Client: An aspartate sits in a loop between a helix and a strand of my target, bacterial 2-amino-4-hydroxy-6-hydroxymethyldihydropteridine pyrophosphokinase. What suits that site?

The target is: MVKCYIGVGSNIGDRQKNIFSAVGLINSIDDIDIKQCSRIYETKSCGYENQRDFFNGVMEIETSLSPEKLLSELKKIEKKMGRKKCVRWGPRVIDLDILFYGMKIIGGKQDLRIPHNELQNREFVLKPLVEIAPEFKHPVLKKTIKQIYGVLK

The starting nanobody is: EVQLVESGGGLVQPGGSLRLSCAASGFTFNIFDKIGWVRRAPGKGEELVARIELFGGDTYYADSVKGRFTISADISKNTAYLQMNSLRVEDTAVYYCARGVRRRSISRGTGIWGQGTLVTVSS

Folding the sequences together gives this model.
């Protein structure tokens, strides 16, 4: 079993319900054991445009799935939840990202980059992550999440 | 020191009832736990009898026990339960409590398992 951190976000519809639904679907996967979840945080969109604010959180999981299979399962959930909504503005109501897969460093070209790209610069990832894993060391930066968050400002 | 402890087994007549308890020791159940009861009848393999996902409360029951057995959990008491009603001779088995039990397959390497409690249904 490998310890992983999964980012979850929603900015369409009932954002809190969407996050809880995604957590439940992940929890129902036999090869995934959810250890804890952060609180849900509301974060402003990065632009000056009228984008709705995101609700964001982080899950700590343990899994026997490979990074590729874990990504595949998360993508299935995104598709399933997105297909229940109107697709005029986008294909999905939920974003699921692998933030860490143990201490592995994977520089894949497609959608599989671990640690997640640019997470050290994103408060909407670091804030929930520091709540549940302040002492987890980033395998590339060699700093704890608490240290990385403290530098962000 | 991390363990599950079953209790409530025994001898009961057909048509009777028993309530099995499963207490966690050395750890606490959390809202993401998946708890199940697995039984092993004489001369048979293991059967997942009931399973509950504490997050959302979804339950599973084997067809052989639907309508007769009810799984529940009380996180505040760190205990799960199996209420067994209208018991039949074929319900005779050792009943194991497990945390982290899979929906589709039974593996003792993937969870925390109790030592089991014997239920005998006989006249």
């Amino acid at each position: 079993m490998v310890k992983c951190y999964i980012g979850v976000g929603s900015n369409i519809g009932d954002r809190q319900k969407n996050i809880f639904s995604a957590v439940g679907l992940i929890n129902s996967i036999d090869d995934i054991d959810i250890k804890q979840c952060s609180r849900i945080y509301e974060t402003k969109s990065c632009g000056y445009e009228n984008q709705r604010d995101f609700f964001n959180g982080v899950m700590e999981i343990e899994t026997s799935l490979s990074p590729e299979k874990l990504l595949s399962e998360l993508k299935k959930i995104e598709k399933k939840m997105g297909r229940k909504k109107c697709v005029r503005w986008g294909p999905r109501v939920i974003d699921l990202d692998i933030l860490f897969y143990g201490m592995k460093i994977i520089g894949g070209k497609q959608d599989l980059r671990i640690p997640h790209n640019e997470l050290q610069n994103r408060e909407f990832v670091l804030k929930p992550l520091v709540e549940i894993a302040p002492e987890f060391k980033h395998p590339v930066l060699k700093k704890t999440i608490k240290q990385i968050y403290g530098v962000l400002k | 020191e991390v363990q599950l402890v079953e209790s409530g087994g025994g001898l009961v007549q057909p048509g009777g009832s028993l309530r099995l308890s499963c207490a966690a020791s050395g750890f606490t159940f959390n809202i993401f736990d998946k708890i199940g009861w697995v039984r092993r009848a004489p001369g048979k393999g293991e059967e997942l009898v009931a399973r509950i996902e504490l997050f959302g409360g979804d339950t599973y029951y084997a067809d052989s026990v639907k309508g007769r057995f009810t799984i529940s959990a009380d996180i505040s008491k760190n205990t799960a339960y199996l209420q067994m009603n209208s018991l039949r001779v074929e319900d005779t088995a050792v009943y194991y409590c497990a945390r982290g039990v899979r929906r589709r397959s039974i593996s003792r390497g993937t969870g925390i398992w109790g030592q089991g409690t014997l239920v005998t249904v006989s006249s």

Consultant: That is target Asp30, which meets the binder's CDR3 backbone, while CDR1 and CDR2 lie against the neighbouring helix. Numbering is sequential along each chain, not by an antibody scheme. All structures and binding effects here are computed, not measured.

Client: Call the best design so far the parent. What do binder substitutions Arg103Leu and Thr110Tyr do? Arg103's backbone hydrogen-bonds to target Asp30; Thr110 has no lasting contact.

Consultant: Predicted binding is far weaker, so the parent stays. The variant cannot be placed reliably, leaving no contacts to explain why.

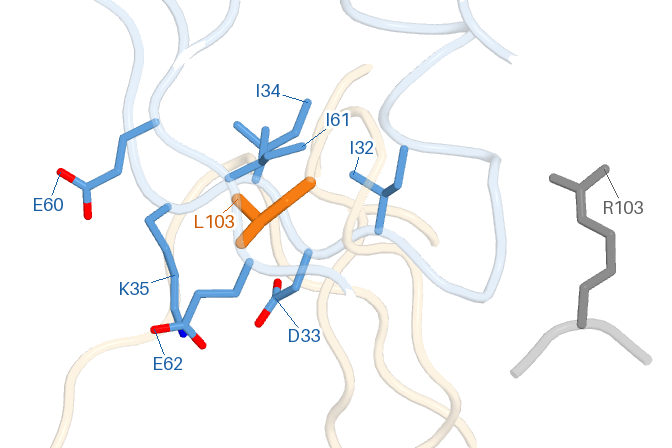
Arg103Leu overlaid on the parent's pose, with the old side chain gray, the new orange, and target Ile32 to Lys35 and Glu60 to Glu62 blue. Only one of the repeated predictions is pictured each time, with dashes for its possible hydrogen bonds; the description keeps to bonds found in a majority of the models.

Client: And Ile31Arg with Asp58Thr? Neither original residue engages the target.

Consultant: This variant ranks better and becomes the parent. Arg31 grazes target Cys37, Thr58 stays free, and binder Arg103 gains a hydrogen bond to target Ser28's backbone. The added positive charge may suit the acidic loop.

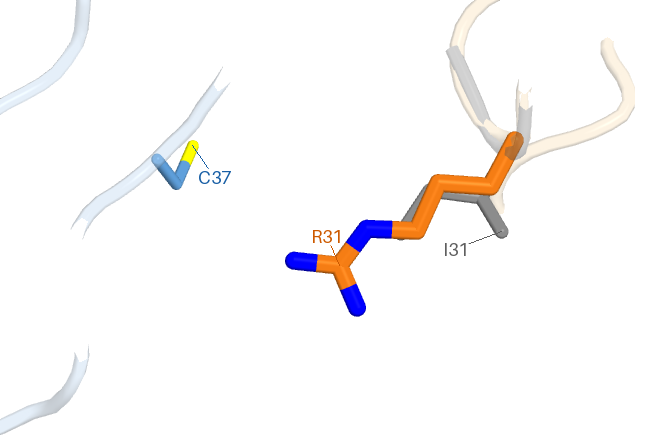
Ile31Arg beside target Cys37.

Client: What about Arg31Leu and Arg103Leu, replacing the arginines by target Cys37 and Ser28?

Consultant: They are predicted to diminish binding. Leu31 touches nothing steadily, Leu103 keeps only the backbone bond to target Asp30, and binder Arg99 loses its salt bridge to target Asp33. These losses may outweigh binder Arg51's new bridge to Asp30.

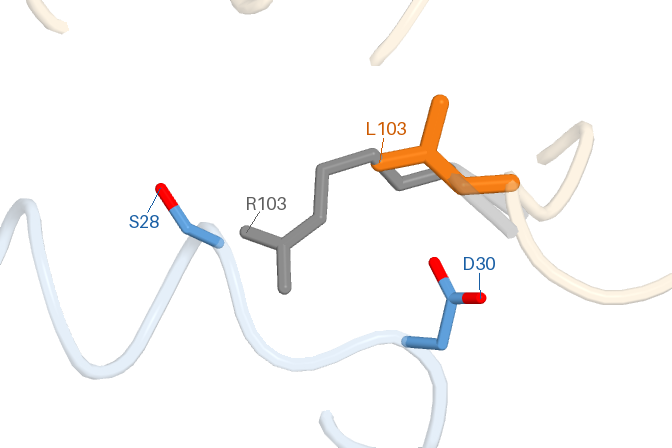
Arg103Leu with target Ser28 and Asp30.

Client: Take Phe32Tyr, Phe55Ser and Arg102Lys. Both phenylalanines rest against the patch around target Val23, and Arg102 pairs with target Asp31.

Consultant: The variant ranks far worse. No dependable pose emerges. More polar side chains may suit that greasy patch poorly, but no substitution can be singled out.

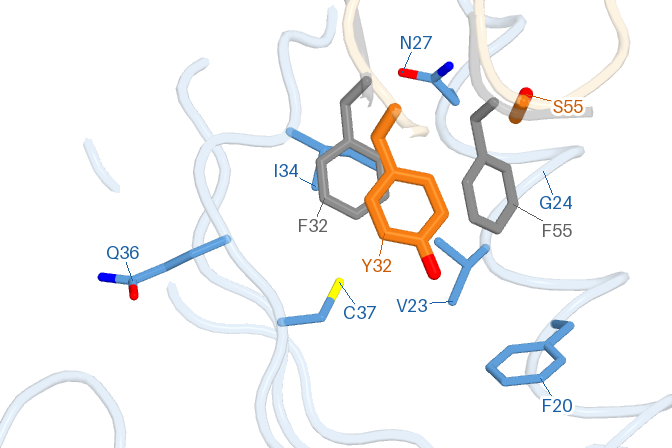
Phe32Tyr and Phe55Ser among target residues including Val23, Gly24 and Ile34.

Client: How about Asp33Ser and Ser107Asp, at binder positions without steady contacts?

Consultant: Predicted binding is stronger, and both carry forward. Neither new residue engages the target, so the effect is probably indirect. Binder Lys34 adds a hydrogen bond to target Ile29's backbone, while binder Arg104's backbone releases target Asp30.

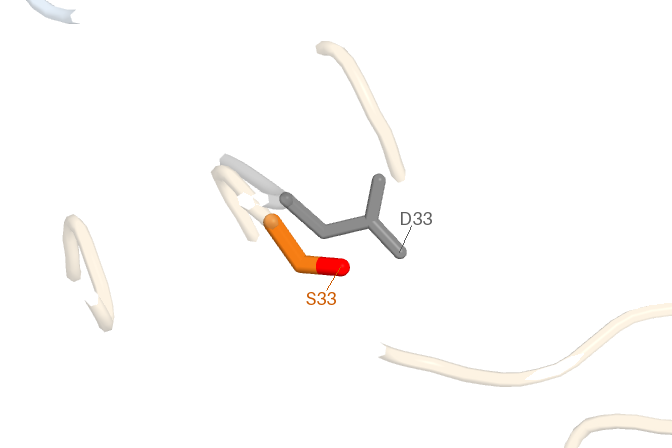
Asp33Ser, with no target residue near enough to draw.

Client: Val101 and Thr110 in CDR3 also lack steady contacts. What of Val101Pro with Thr110Tyr?

Consultant: It ranks about the same, and the parent stays. Pro101 brushes target Asp30; Tyr110 bonds to that residue's backbone and leans on it and Asp31. Binder Arg103 loses its bond to target Ser28, perhaps cancelling the gain.

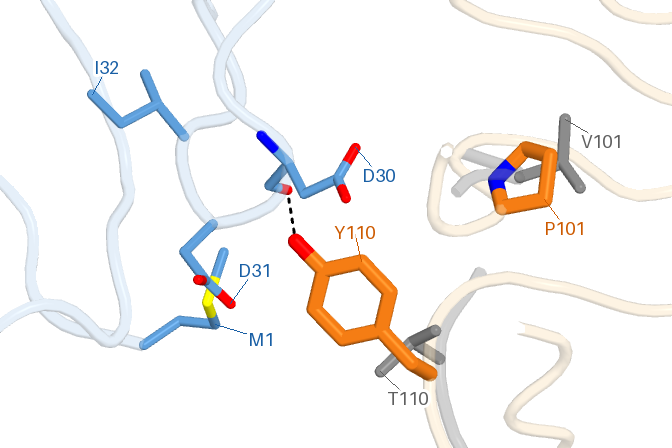
Thr110Tyr and Val101Pro with target Met1, Asp30, Asp31 and Ile32.

Client: And Arg103Leu, Arg104Asp and Ile106Val? Arg103 contacts target Ser28 and Asp30, Arg104 salt-bridges Asp30, and Ile106 is free.

Consultant: Predicted binding is essentially unchanged, so none is kept. Val106 remains free, while Leu103 and Asp104 bond to Asp30 through their backbones. A new salt bridge from binder Arg51 to Asp30 may offset the repulsion between the aspartates.

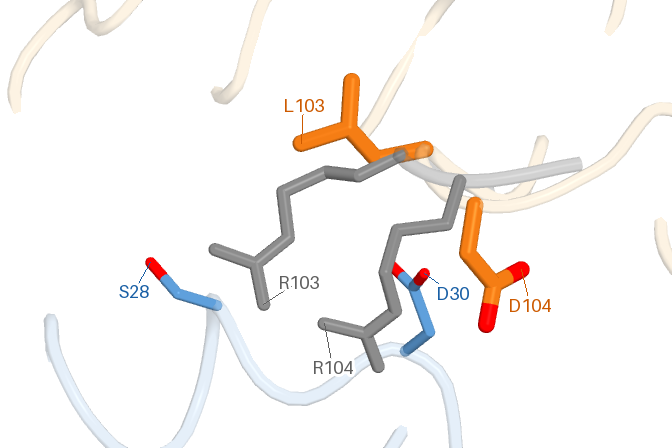
Arg103Leu and Arg104Asp with target Ser28 and Asp30.

Client: What happens with Lys34Ile and Arg104Lys? Lys34 hydrogen-bonds to the backbones of target Asn27, Ile29 and Ile32; Arg104 pairs with target Asp30.

Consultant: Predicted binding is much weaker. Ile34 only skims Asn27, and Lys104 holds no contact. Lys34's ammonium group probably fits a cluster of backbone carbonyls that isoleucine cannot satisfy, though the lost salt bridge may matter too.

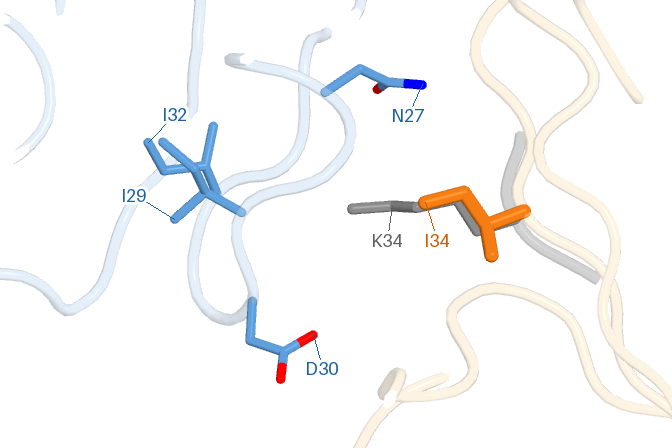
Lys34Ile with target Asn27, Ile29, Asp30 and Ile32.

Client: Consider Asn30Thr, Arg103Leu and Thr110Tyr. Binder Asn30 grazes target Lys35, Arg103 contacts target Ser28 and Asp30, and Thr110 is free.

Consultant: Together they are predicted to boost binding, giving a new parent. Thr30 is free and Leu103 keeps the backbone bond. Tyr110 settles against target Met1 and Ser64, and binder Val101 against target Met1, Asp31 and Ile32, plausibly burying more surface. The same two CDR3 substitutions rank far worse in the starting design, so context evidently matters.

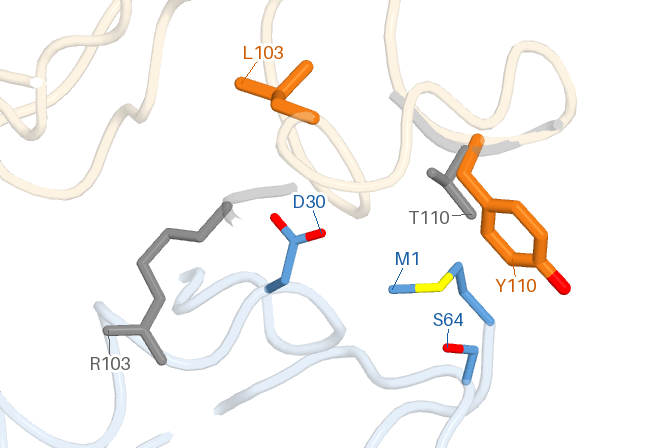
Arg103Leu and Thr110Tyr with target Met1, Asp30 and Ser64, the earlier binder overlaid on the new pose.

Client: Then Thr30Asn, Val101Phe and Tyr110Leu? Thr30 has no partner, and the other two share target Met1.

Consultant: That ranks far worse. Asn30 brushes target Lys35, Phe101 hardly reaches target Asp30, and Leu110 disengages. Phenylalanine may be too bulky for valine's niche, and leucine too short to replace tyrosine.

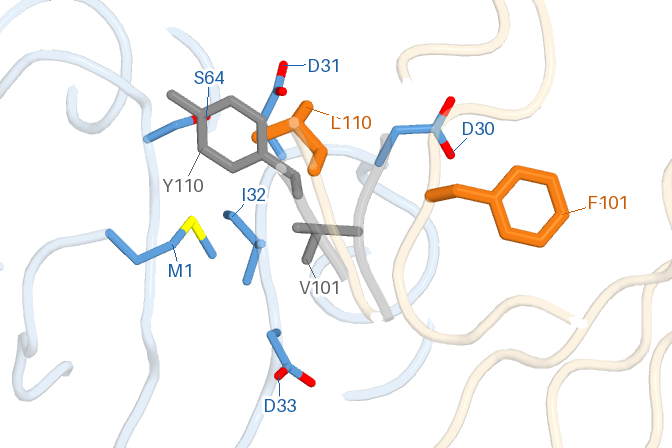
Val101Phe and Tyr110Leu with target Met1, Asp30 to Asp33, and Ser64.

Client: What about Arg31Trp and Glu53Ser? Arg31 skims target Cys37, and Glu53 hydrogen-bonds to target Ser28.

Consultant: They are predicted to diminish binding sharply. The pose shifts, with Trp31 against target Phe20 and Val23, and Ser53 bonded to target Asn27. Binder Phe55 leaves Val23 and Val101 leaves target Met1, so the new contacts seem to displace better ones.

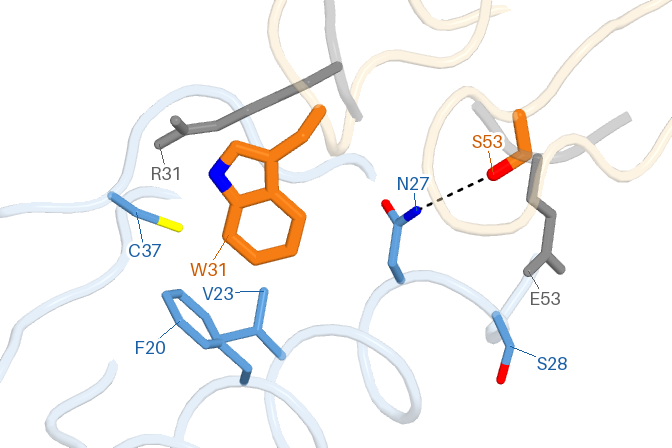
Arg31Trp and Glu53Ser with target Phe20, Val23, Asn27, Ser28 and Cys37.

Client: And Phe32Leu with Val101Ala? Phe32 covers target Val23, Ile34 and Cys37; Val101 covers target Met1 and Asp31 to Asp33.

Consultant: Predicted binding is weaker. Of those partners, Leu32 keeps only Ile34 and Ala101 only Asp33. The smaller side chains probably underfill both patches.

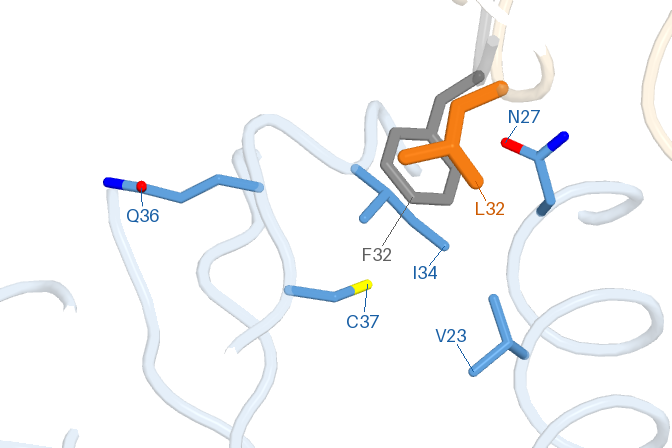
Phe32Leu with target Val23, Asn27, Ile34, Gln36 and Cys37.

Client: How do Arg31Glu and Tyr110Arg fare? Arg31 lightly touches target Cys37, and Tyr110 lies on target Met1 and Ser64.

Consultant: The variant ranks worse. Glu31 is free. Arg110 keeps Met1 and salt-bridges target Asp31, but binder Val101 loses most of its packing, which the charge pair may not repay.

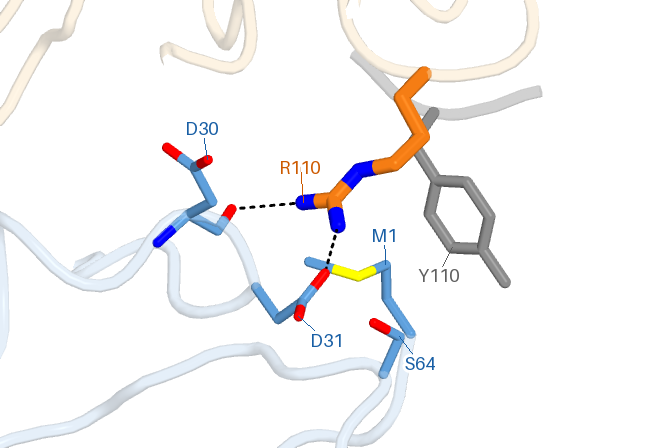
Tyr110Arg with target Met1, Asp30, Asp31 and Ser64.

Client: What of Arg51His and Val101His? Arg51 brushes target Ser28 and Asp30; Val101 sits in its niche by target Met1.

Consultant: Predicted binding is far weaker. With no trustworthy pose, the contacts offer no explanation, though histidine may be too large or polar for that niche.

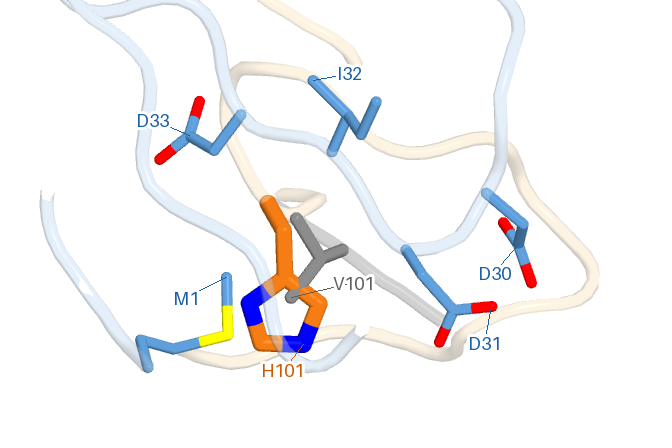
Val101His overlaid on the parent's pose, with target Met1 and Asp30 to Asp33.

Client: And Ser33Asp with Arg104Asp? Ser33 is free, while Arg104 now hydrogen-bonds to target Ser28 and Asp30.

Consultant: This ranks much worse. Binder Asp33 stays free, Asp104 faces Asp30's like charge without those bonds, and binder Val101 loses packing. Repulsion is plausible, but Arg104Asp is tolerated in an earlier combination, so the background or Ser33Asp may be decisive.

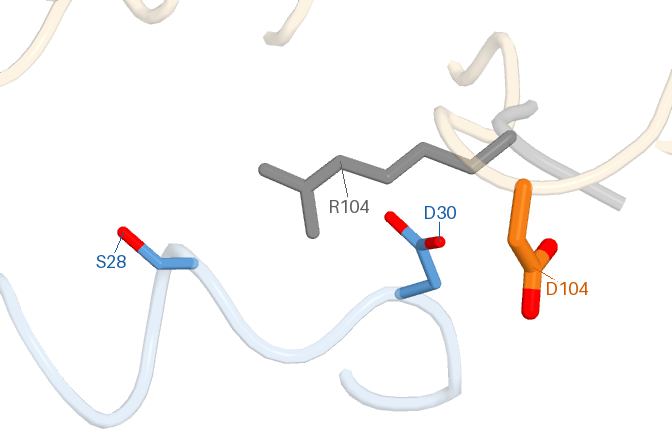
Arg104Asp with target Ser28 and Asp30.

Client: What do Arg31Ser and Glu53Ile do? The old residues graze target Cys37 and bond to target Ser28, respectively.

Consultant: They are predicted to diminish binding greatly. Ser31 is free, Ile53 scarcely meets target Asn27 and Ser28, and binder Val101 again loses packing. Both variants replacing Glu53 lose the Ser28 bond, suggesting it matters, but both also change Arg31.

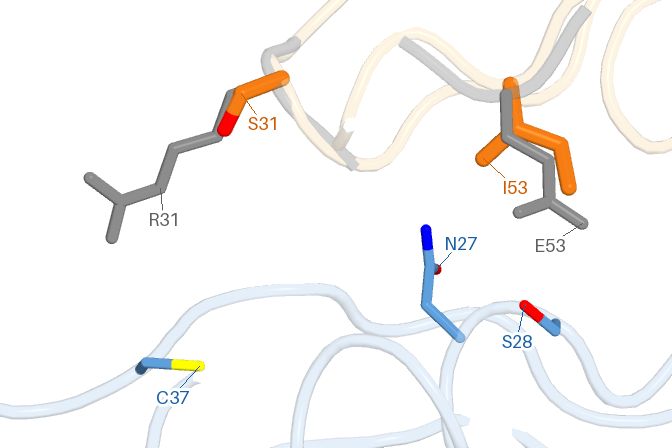
Glu53Ile and Arg31Ser with target Asn27, Ser28 and Cys37.

Client: Which design is best overall?

Consultant: The one carrying Asn30Thr, Ile31Arg, Asp33Ser, Asp58Thr, Arg103Leu, Ser107Asp and Thr110Tyr, which ranks far better than the start.

Its sequence is: EVQLVESGGGLVQPGGSLRLSCAASGFTFTRFSKIGWVRRAPGKGEELVARIELFGGTTYYADSVKGRFTISADISKNTAYLQMNSLRVEDTAVYYCARGVRLRSIDRGYGIWGQGTLVTVSS

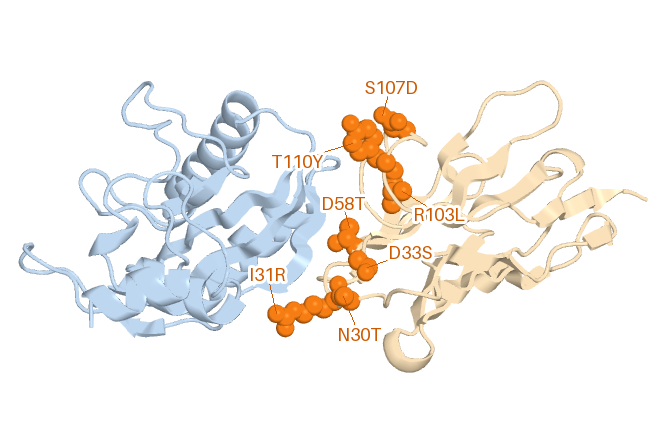
The final complex, with the target pale blue, the binder pale orange, and side chains differing from the start as orange spheres.

Client: So what does this target want from a binder?

Consultant: The predictions favor phenylalanines at binder positions 32 and 55 over the target's Val23 patch, Lys34 donating hydrogen bonds to the target backbone, and Glu53 accepting one from target Ser28. In CDR3, they favor compact Val101 and aromatic Tyr110 against target Met1, Arg99 and Arg102 paired with target Asp33 and Asp31, and the backbone of residues 102 to 105 holding target Asp30.

They argue against resizing Val101, shrinking the phenylalanines, or putting hydrophobic residues at binder positions 34 and 53, and an acid at 104 looks risky. Because every variant combines substitutions, each preference remains an inference.